Biochemist: The target is an SRPBCC domain-containing protein from Bacteroidota: MRYKLYREQQLTCDMDTAWAFFSSPMNLSEITPKDMGFVVTSDCDQQEIFEGMIIDYLVSPILRFPLKWKTKITQVEKNKSFTDFQLKGPYAYWNHFHEFIPNENGVLMKDRVDYELPLGILGTIAHGIFVKRKLERIFDYRHQVLEKLFNQTQN

The starting minibinder is: NEEEREERRKKYEKELAAIQAFLRYLNFAIRYLEKYGEGEYAFMTLSEAKLMRAITKFFIRLAKRLLAQ

A model of the two together, with the target as the first chain:
């Protein structure tokens, strides 16, 4: 079963600021909840993403047992979009398209995630019980942090 | 044919092993949550974990019954 998650967020900044933030893999940990145990483990400090770049992470979806998550940046269009794709990890499929659209208020950021869960029918049940809710909460946290970082509103 | 049946059986046994690994993680998660509580961003709540454990146990029993036939 292939699921979709879509989010939009208006950022009050110029494109160079938005791109510099999101094109640095090390910044992903700042917008991911800390209880996820999300740690970038590949040597990408101070690096901007590029097509073919491999990024390794540890994530702890079951409390204290970190799992390896390996992704590849499969598409980069500077100041416009990039895509990360799971090579190996907790999903059966993961593709995350990031898009940045300049407008009169700054930059409109879009996230489009396509994902599948392992374990067949049991994975479908797990999606309904907790996985969808957890992913939504991760993106809600991301939204809140980005509001503080870029918009400085308390809405 | 026998080659196709054996490949299907090996795939099914691999899937069962993965489901059993998930049950082991659920048992650990439940013990942890009962002892230390749910953090602000816990991966799943205690009731979610217990529900998933019951469902996972059911699938394991069904799979074992089908493999025994």

Structural biologist: Every structure and binding outcome here comes from computation rather than experiment.

Biochemist: The first candidate combines F43Q and E48I. Binder Phe43 rests against target Pro61, Phe130 and Lys134, while binder Glu48 touches Ile129 and Phe130 and forms a salt bridge with Arg133. How does it compare with the start?

Structural biologist: It probably binds far worse. No reliable pose emerges, and either the lost ring or the lost charge could be responsible. The start remains our working design.

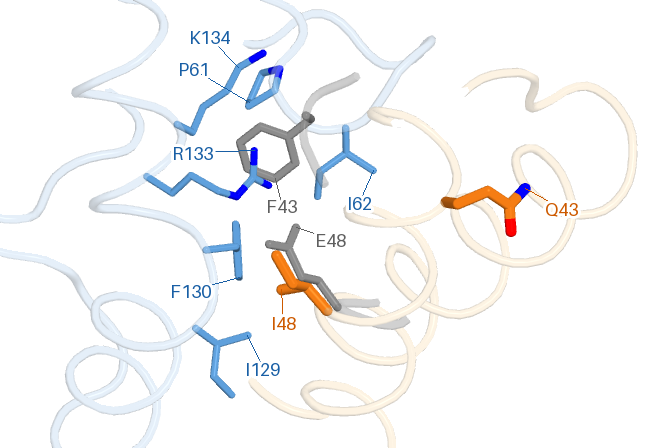
F43Q and E48I overlaid on the earlier pose near target Pro61, Phe130 and Arg133, with old side chains gray, new ones orange and target residues blue. Each close-up shows one of several predicted models, with close polar atoms joined by dashes; the text goes by what most predictions agree on, which may be fewer bonds.

Biochemist: A42G changes a loop residue whose backbone hydrogen-bonds to target Asp35. Stronger binder or weaker?

Structural biologist: Neither; predicted binding is about equal, so alanine stays. Glycine keeps that bond and adds one to target Lys134, and binder Glu40 gains one to Arg137. Extra flexibility may offset these gains.

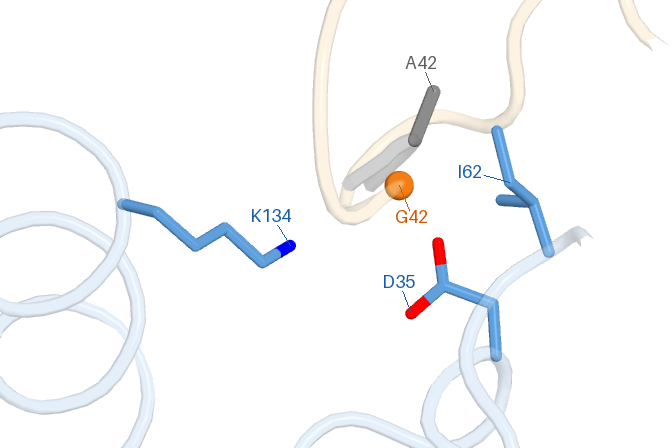
A42G beside target Asp35, Ile62 and Lys134.

Biochemist: Binder Met44 touches target Phe130, and binder Met52 nestles among Leu122, Ala126, Ile129 and Phe130. How do M44T and M52W affect the favorability of binding?

Structural biologist: It drops sharply in the prediction, leaving no dependable pose. Tryptophan may be too bulky where flexible methionine fits, though the shorter threonine could also hurt.

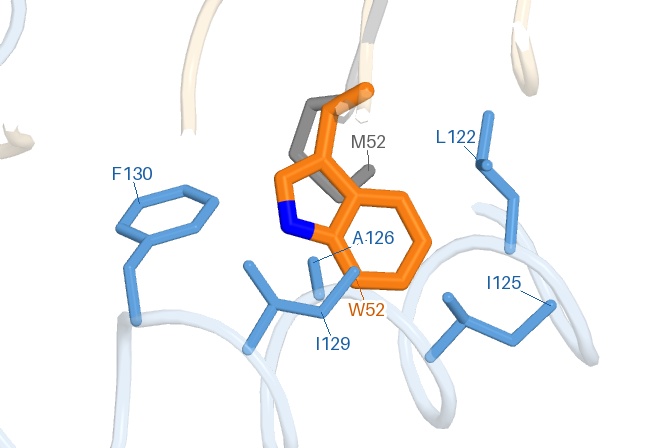
M52W overlaid on the earlier pose, among target Leu122, Ala126, Ile129 and Phe130.

Biochemist: Binder Tyr41 lies against target Pro33, Asp35 and Tyr141, with backbone hydrogen bonds to Asp35 and Lys134. Does Y41V, with E48D at the salt bridge, do anything?

Structural biologist: Yes, the pair weakens predicted binding. Binder Asp48 keeps glutamate's contacts, but Val41 only grazes target Asp35, and binder Tyr25 loses Phe65. That points toward Y41V without isolating it.

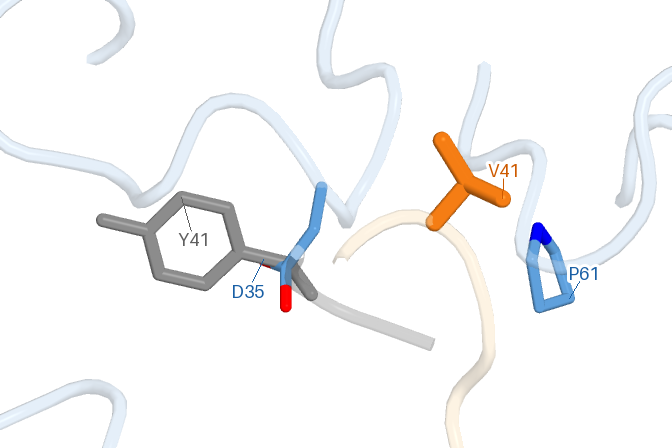
Y41V near target Asp35 and Pro61, with the old binder overlaid on the new pose.

Biochemist: Binder Phe22 contacts target Leu119 and Leu122. True or false: F22Y, with Y41I at that same loop tyrosine, favors binding.

Structural biologist: False; the pair is predicted to disfavor it, and the pose is uncertain. Isoleucine, like valine, may lack the ring's reach, or the new hydroxyl may suit the leucines poorly.

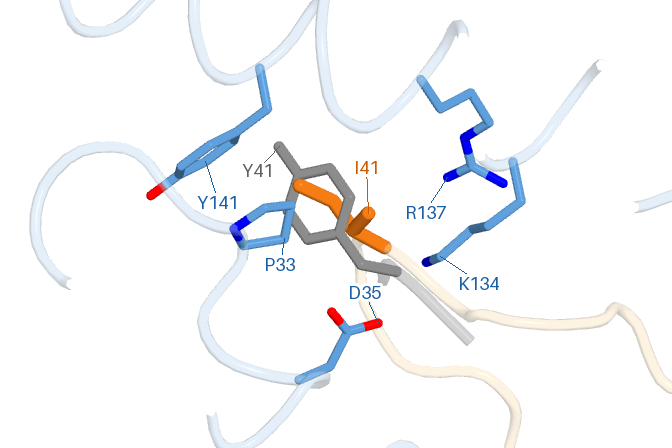
Y41I near target Pro33, Asp35 and Tyr141.

Biochemist: Thr45, in the binder's loop, just brushes target Arg133. Does T45W cost us anything?

Structural biologist: Yes, a great deal of predicted binding. Without a trustworthy pose the contacts cannot explain it, but the large indole may crowd the interface or distort the loop.

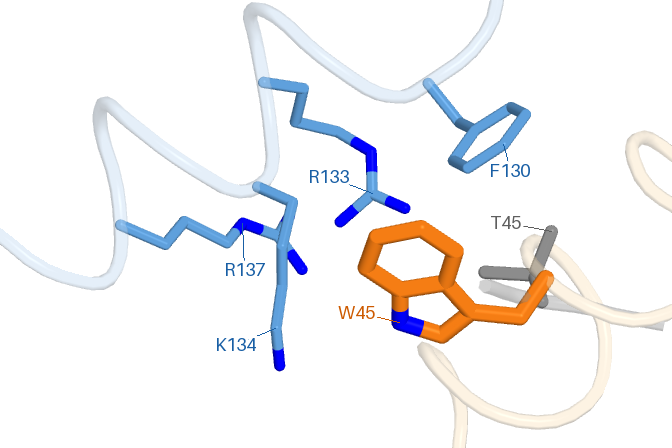
T45W overlaid on the earlier pose, near target Phe130, Arg133 and Arg137.

Biochemist: In the binder's second helix, Met52 occupies its hydrophobic patch and Thr56 touches target Leu122. How do you rate M52S with T56L?

Structural biologist: This candidate probably falls far below the working design, and its placement is unresolved. Small, polar serine may leave the patch uncovered, though leucine could also crowd it.

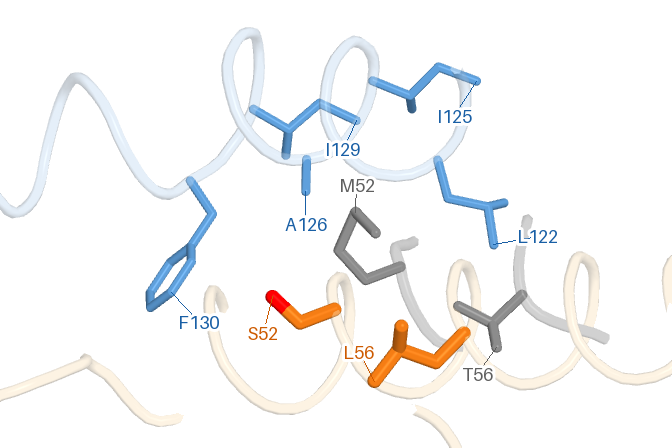
M52S and T56L facing target Leu122, Ala126 and Phe130.

Biochemist: Ile19, in the binder's first helix, also leans on target Leu122. Does I19L make a stronger or weaker binder?

Structural biologist: A weaker one, by prediction. Leucine only skims target Leu119 and Leu122. It is similarly hydrophobic, so shape seems to matter here.

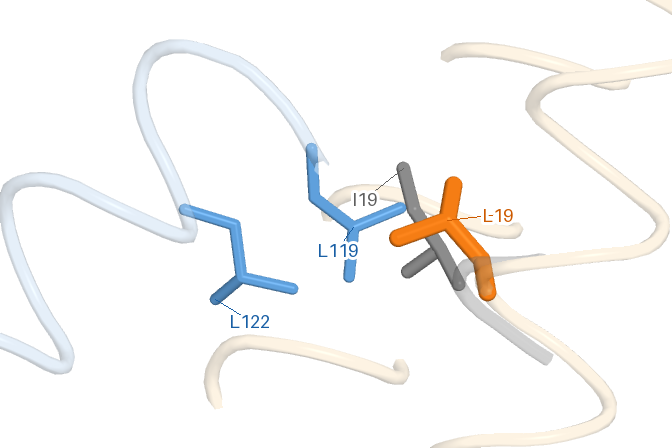
I19L beside target Leu119 and Leu122.

Biochemist: Binder Glu40 grazes target Asp35, and binder Glu48 pairs with Arg133. What do E40N and E48R do to binding energetics?

Structural biologist: Computed binding becomes far less favorable, with no convincing pose. An arginine facing target Arg133 plausibly turns attraction into repulsion, though E40N may contribute.

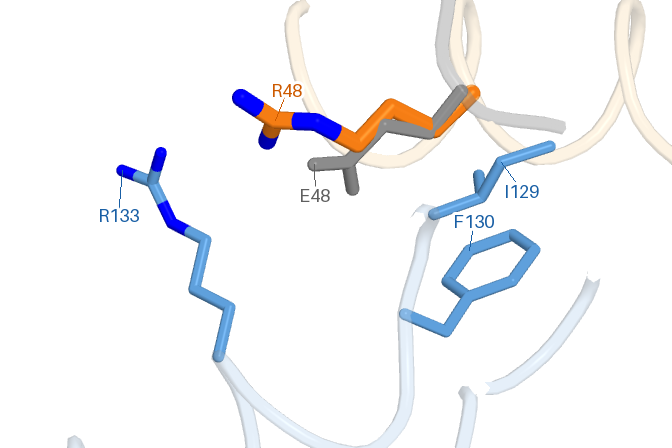
E48R near target Ile129, Phe130 and Arg133.

Biochemist: Back at the isoleucine touching target Leu122, does I19Y make any difference?

Structural biologist: Yes, it strengthens predicted binding and enters the working design. Tyrosine engages both target Leu119 and Leu122, perhaps because its broad ring spans what the aliphatic side chains cannot. The gain comes despite binder Phe43 losing target Lys134 and binder Phe59 losing Leu122.

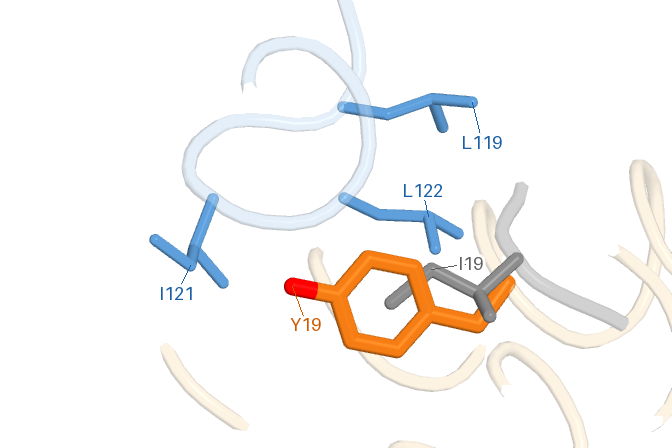
I19Y beside target Leu119, Ile121 and Leu122.

Biochemist: Binder Phe28 sits against target Phe65. True or false: F28Y, with E48Y at the salt bridge, improves binding.

Structural biologist: False; expected binding is much weaker, and no clear pose emerges. Tyrosine cannot supply glutamate's charge to target Arg133, though the hydroxyl added at binder position 28 might also hurt.

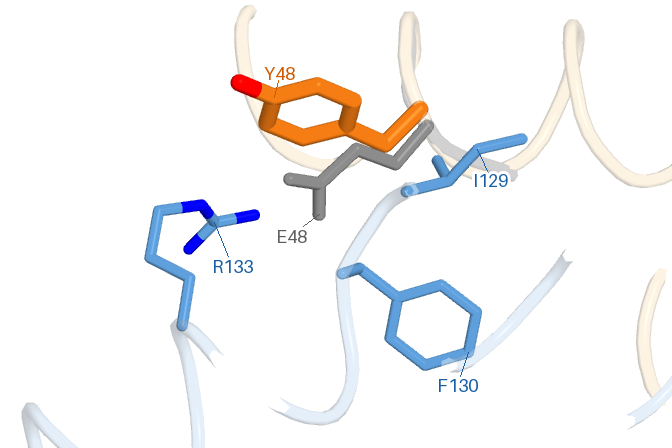
E48Y overlaid on the earlier pose, near target Ile129, Phe130 and Arg133.

Biochemist: Binder Ala18 hardly reaches target Leu119, while binder Ile55 contacts Ile125. Is there a price for A18V with I55Q?

Structural biologist: Yes, a steep predicted loss. The new contacts are uncertain. Polar glutamine probably suits that greasy surface poorly, but I cannot separate its effect from valine's.

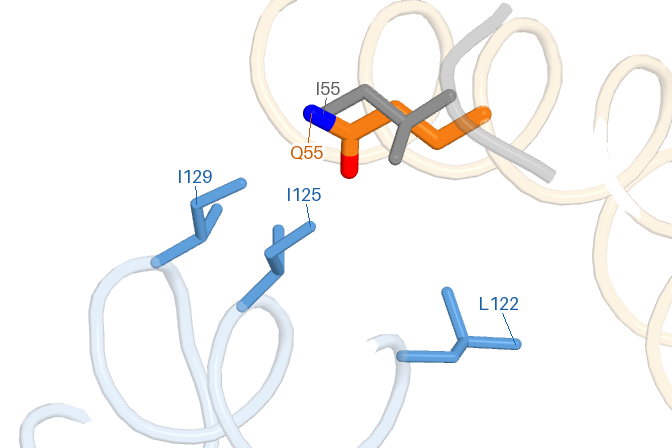
I55Q near target Leu122, Ile125 and Ile129.

Biochemist: Binder Tyr36 has no consistent target contact. How does Y36T fare alongside E48V, at the partner of target Arg133?

Structural biologist: It probably underperforms the working design badly, and gives no reliable pose. The missing salt bridge is again a suspect, although Y36T could unsettle the first helix.

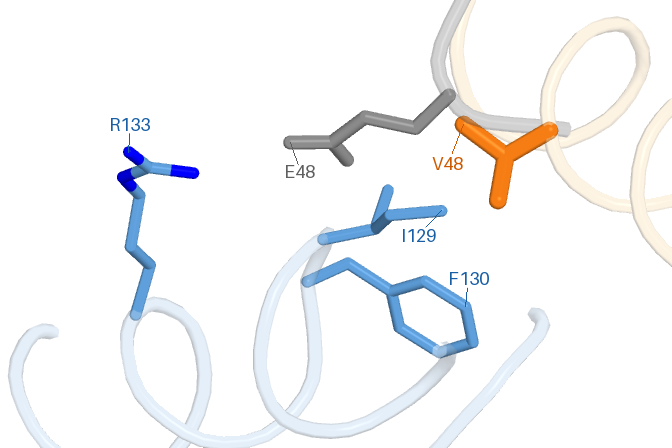
E48V near target Ile129, Phe130 and Arg133.

Biochemist: Binder Tyr41 now touches target Arg137 besides its earlier partners, and binder Met52 still covers its patch. Stronger or weaker with Y41R and M52V?

Structural biologist: Far weaker, the prediction says, with placement unclear. Arginine may be repelled by target Lys134 and Arg137, and valine may be too short to replace methionine.

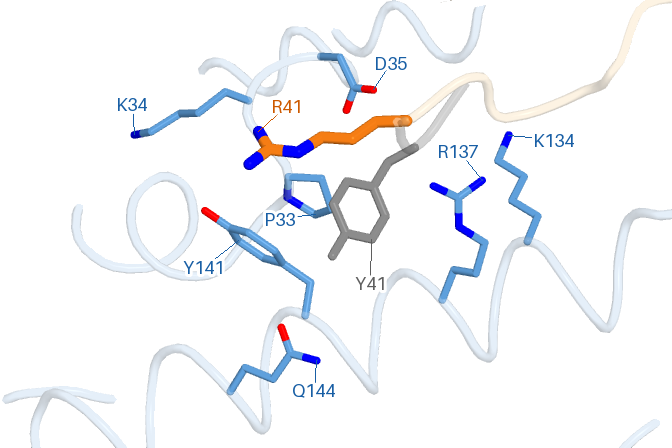
Y41R near target Asp35, Lys134, Arg137 and Tyr141.

Biochemist: Binder Tyr25 currently touches target Ile62, and binder Phe43 touches Pro61 and Phe130. How does binding favorability respond to Y25F with F43I?

Structural biologist: It is predicted to rise, and both mutations carry forward. Phe25 contacts target Pro61, Ile62 and Phe65, while Ile43 keeps the old partners and adds target Ile62 and Lys134. Shedding a hydroxyl and reshaping the loop residue may improve the nonpolar fit, but neither earns credit alone.

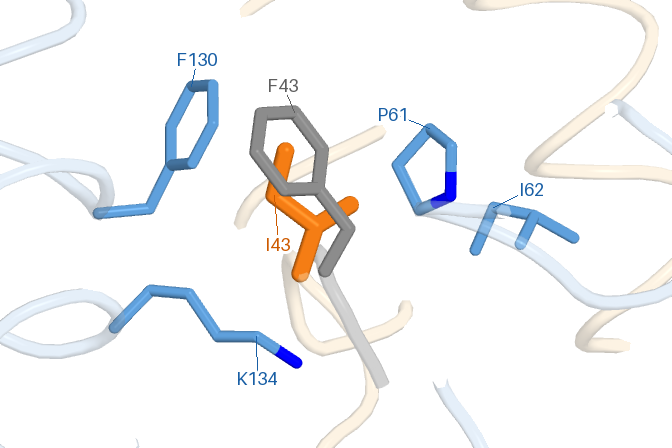
F43I among target Pro61, Ile62, Phe130 and Lys134.

Biochemist: Binder Leu33 lightly touches target Ile62, and binder Ala42 now makes a backbone hydrogen bond to Lys134. Do L33Y and A42G change anything?

Structural biologist: Yes, modelled binding weakens. Tyr33 settles against target Ile62 and Gly42 keeps the bond, but binder Phe25, Phe28 and Glu40 lose their interactions with target Pro61, Ile62 and Arg137, respectively. A42G alone looks neutral in the starting design, so tyrosine may be displacing its neighbors.

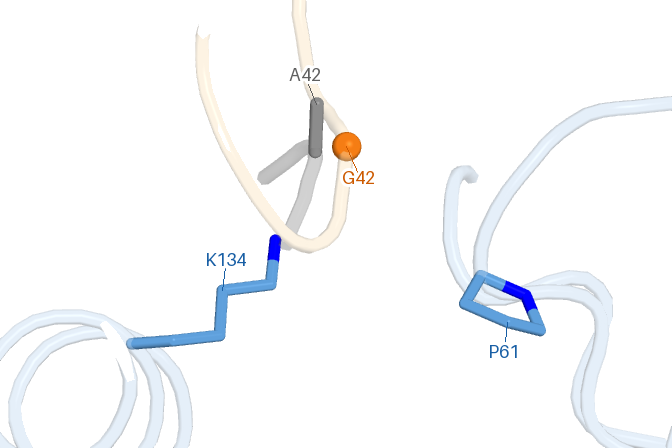
A42G near target Pro61 and Lys134.

Biochemist: Binder Ala29 contacts target Ile62, and Gly39 in the binder's loop skims Asp35. True or false: A29V with G39L favors binding.

Structural biologist: True, as predicted, and both join the working design. Val29 retains target Ile62 and Leu39 reaches target Leu63, although binder Phe25 and Ile43 let go of Ile62. Added hydrophobic coverage of this target loop may explain the pair's gain.

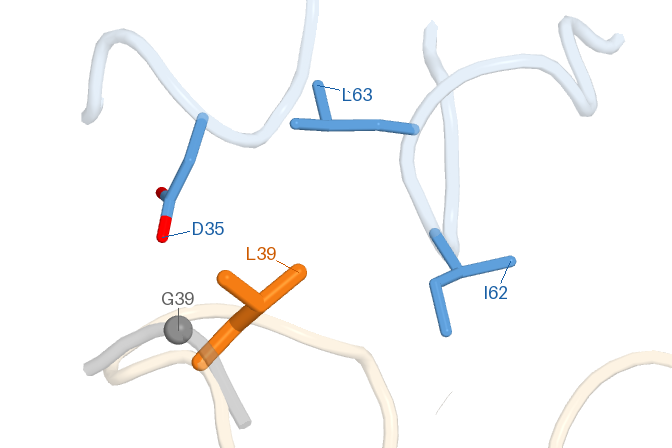
G39L near target Asp35, Ile62 and Leu63.

Biochemist: Which design is best overall?

Structural biologist: The one carrying I19Y, Y25F, A29V, G39L and F43I, predicted to bind far better than the start: NEEEREERRKKYEKELAAYQAFLRFLNFVIRYLEKYGELEYAIMTLSEAKLMRAITKFFIRLAKRLLAQ

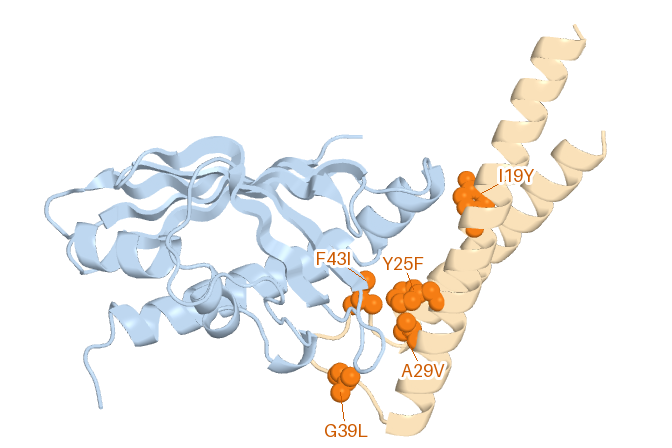
The final complex, with the target pale blue, the binder pale orange and side chains that differ from the start as orange spheres.

Biochemist: So what does this target want from a binder?

Structural biologist: The predictions favor well-fitted hydrophobic coverage. Aromatic rings at binder positions 19 and 22 cover target Leu119 and Leu122. Binder Phe25, Phe28, Val29, Tyr32, Leu33, Leu39 and Ile43 meet the target loop from Pro61 to Phe65. Binder Met44, Leu51, Met52, Ile55 and Phe59 supply nonpolar surface for the target stretch from Ile121 to Phe130.

They also favor an acid at binder position 48, facing target Arg133, and tyrosine at 41, whose backbone bonds to target Asp35 and Lys134.

They disfavor leucine at binder position 19 and tryptophan at 45. Less certainly, because those mutations come in pairs, they argue against removing the acid at 48, replacing Tyr41 or Met52, enlarging Leu33, or putting polar glutamine at 43 or 55.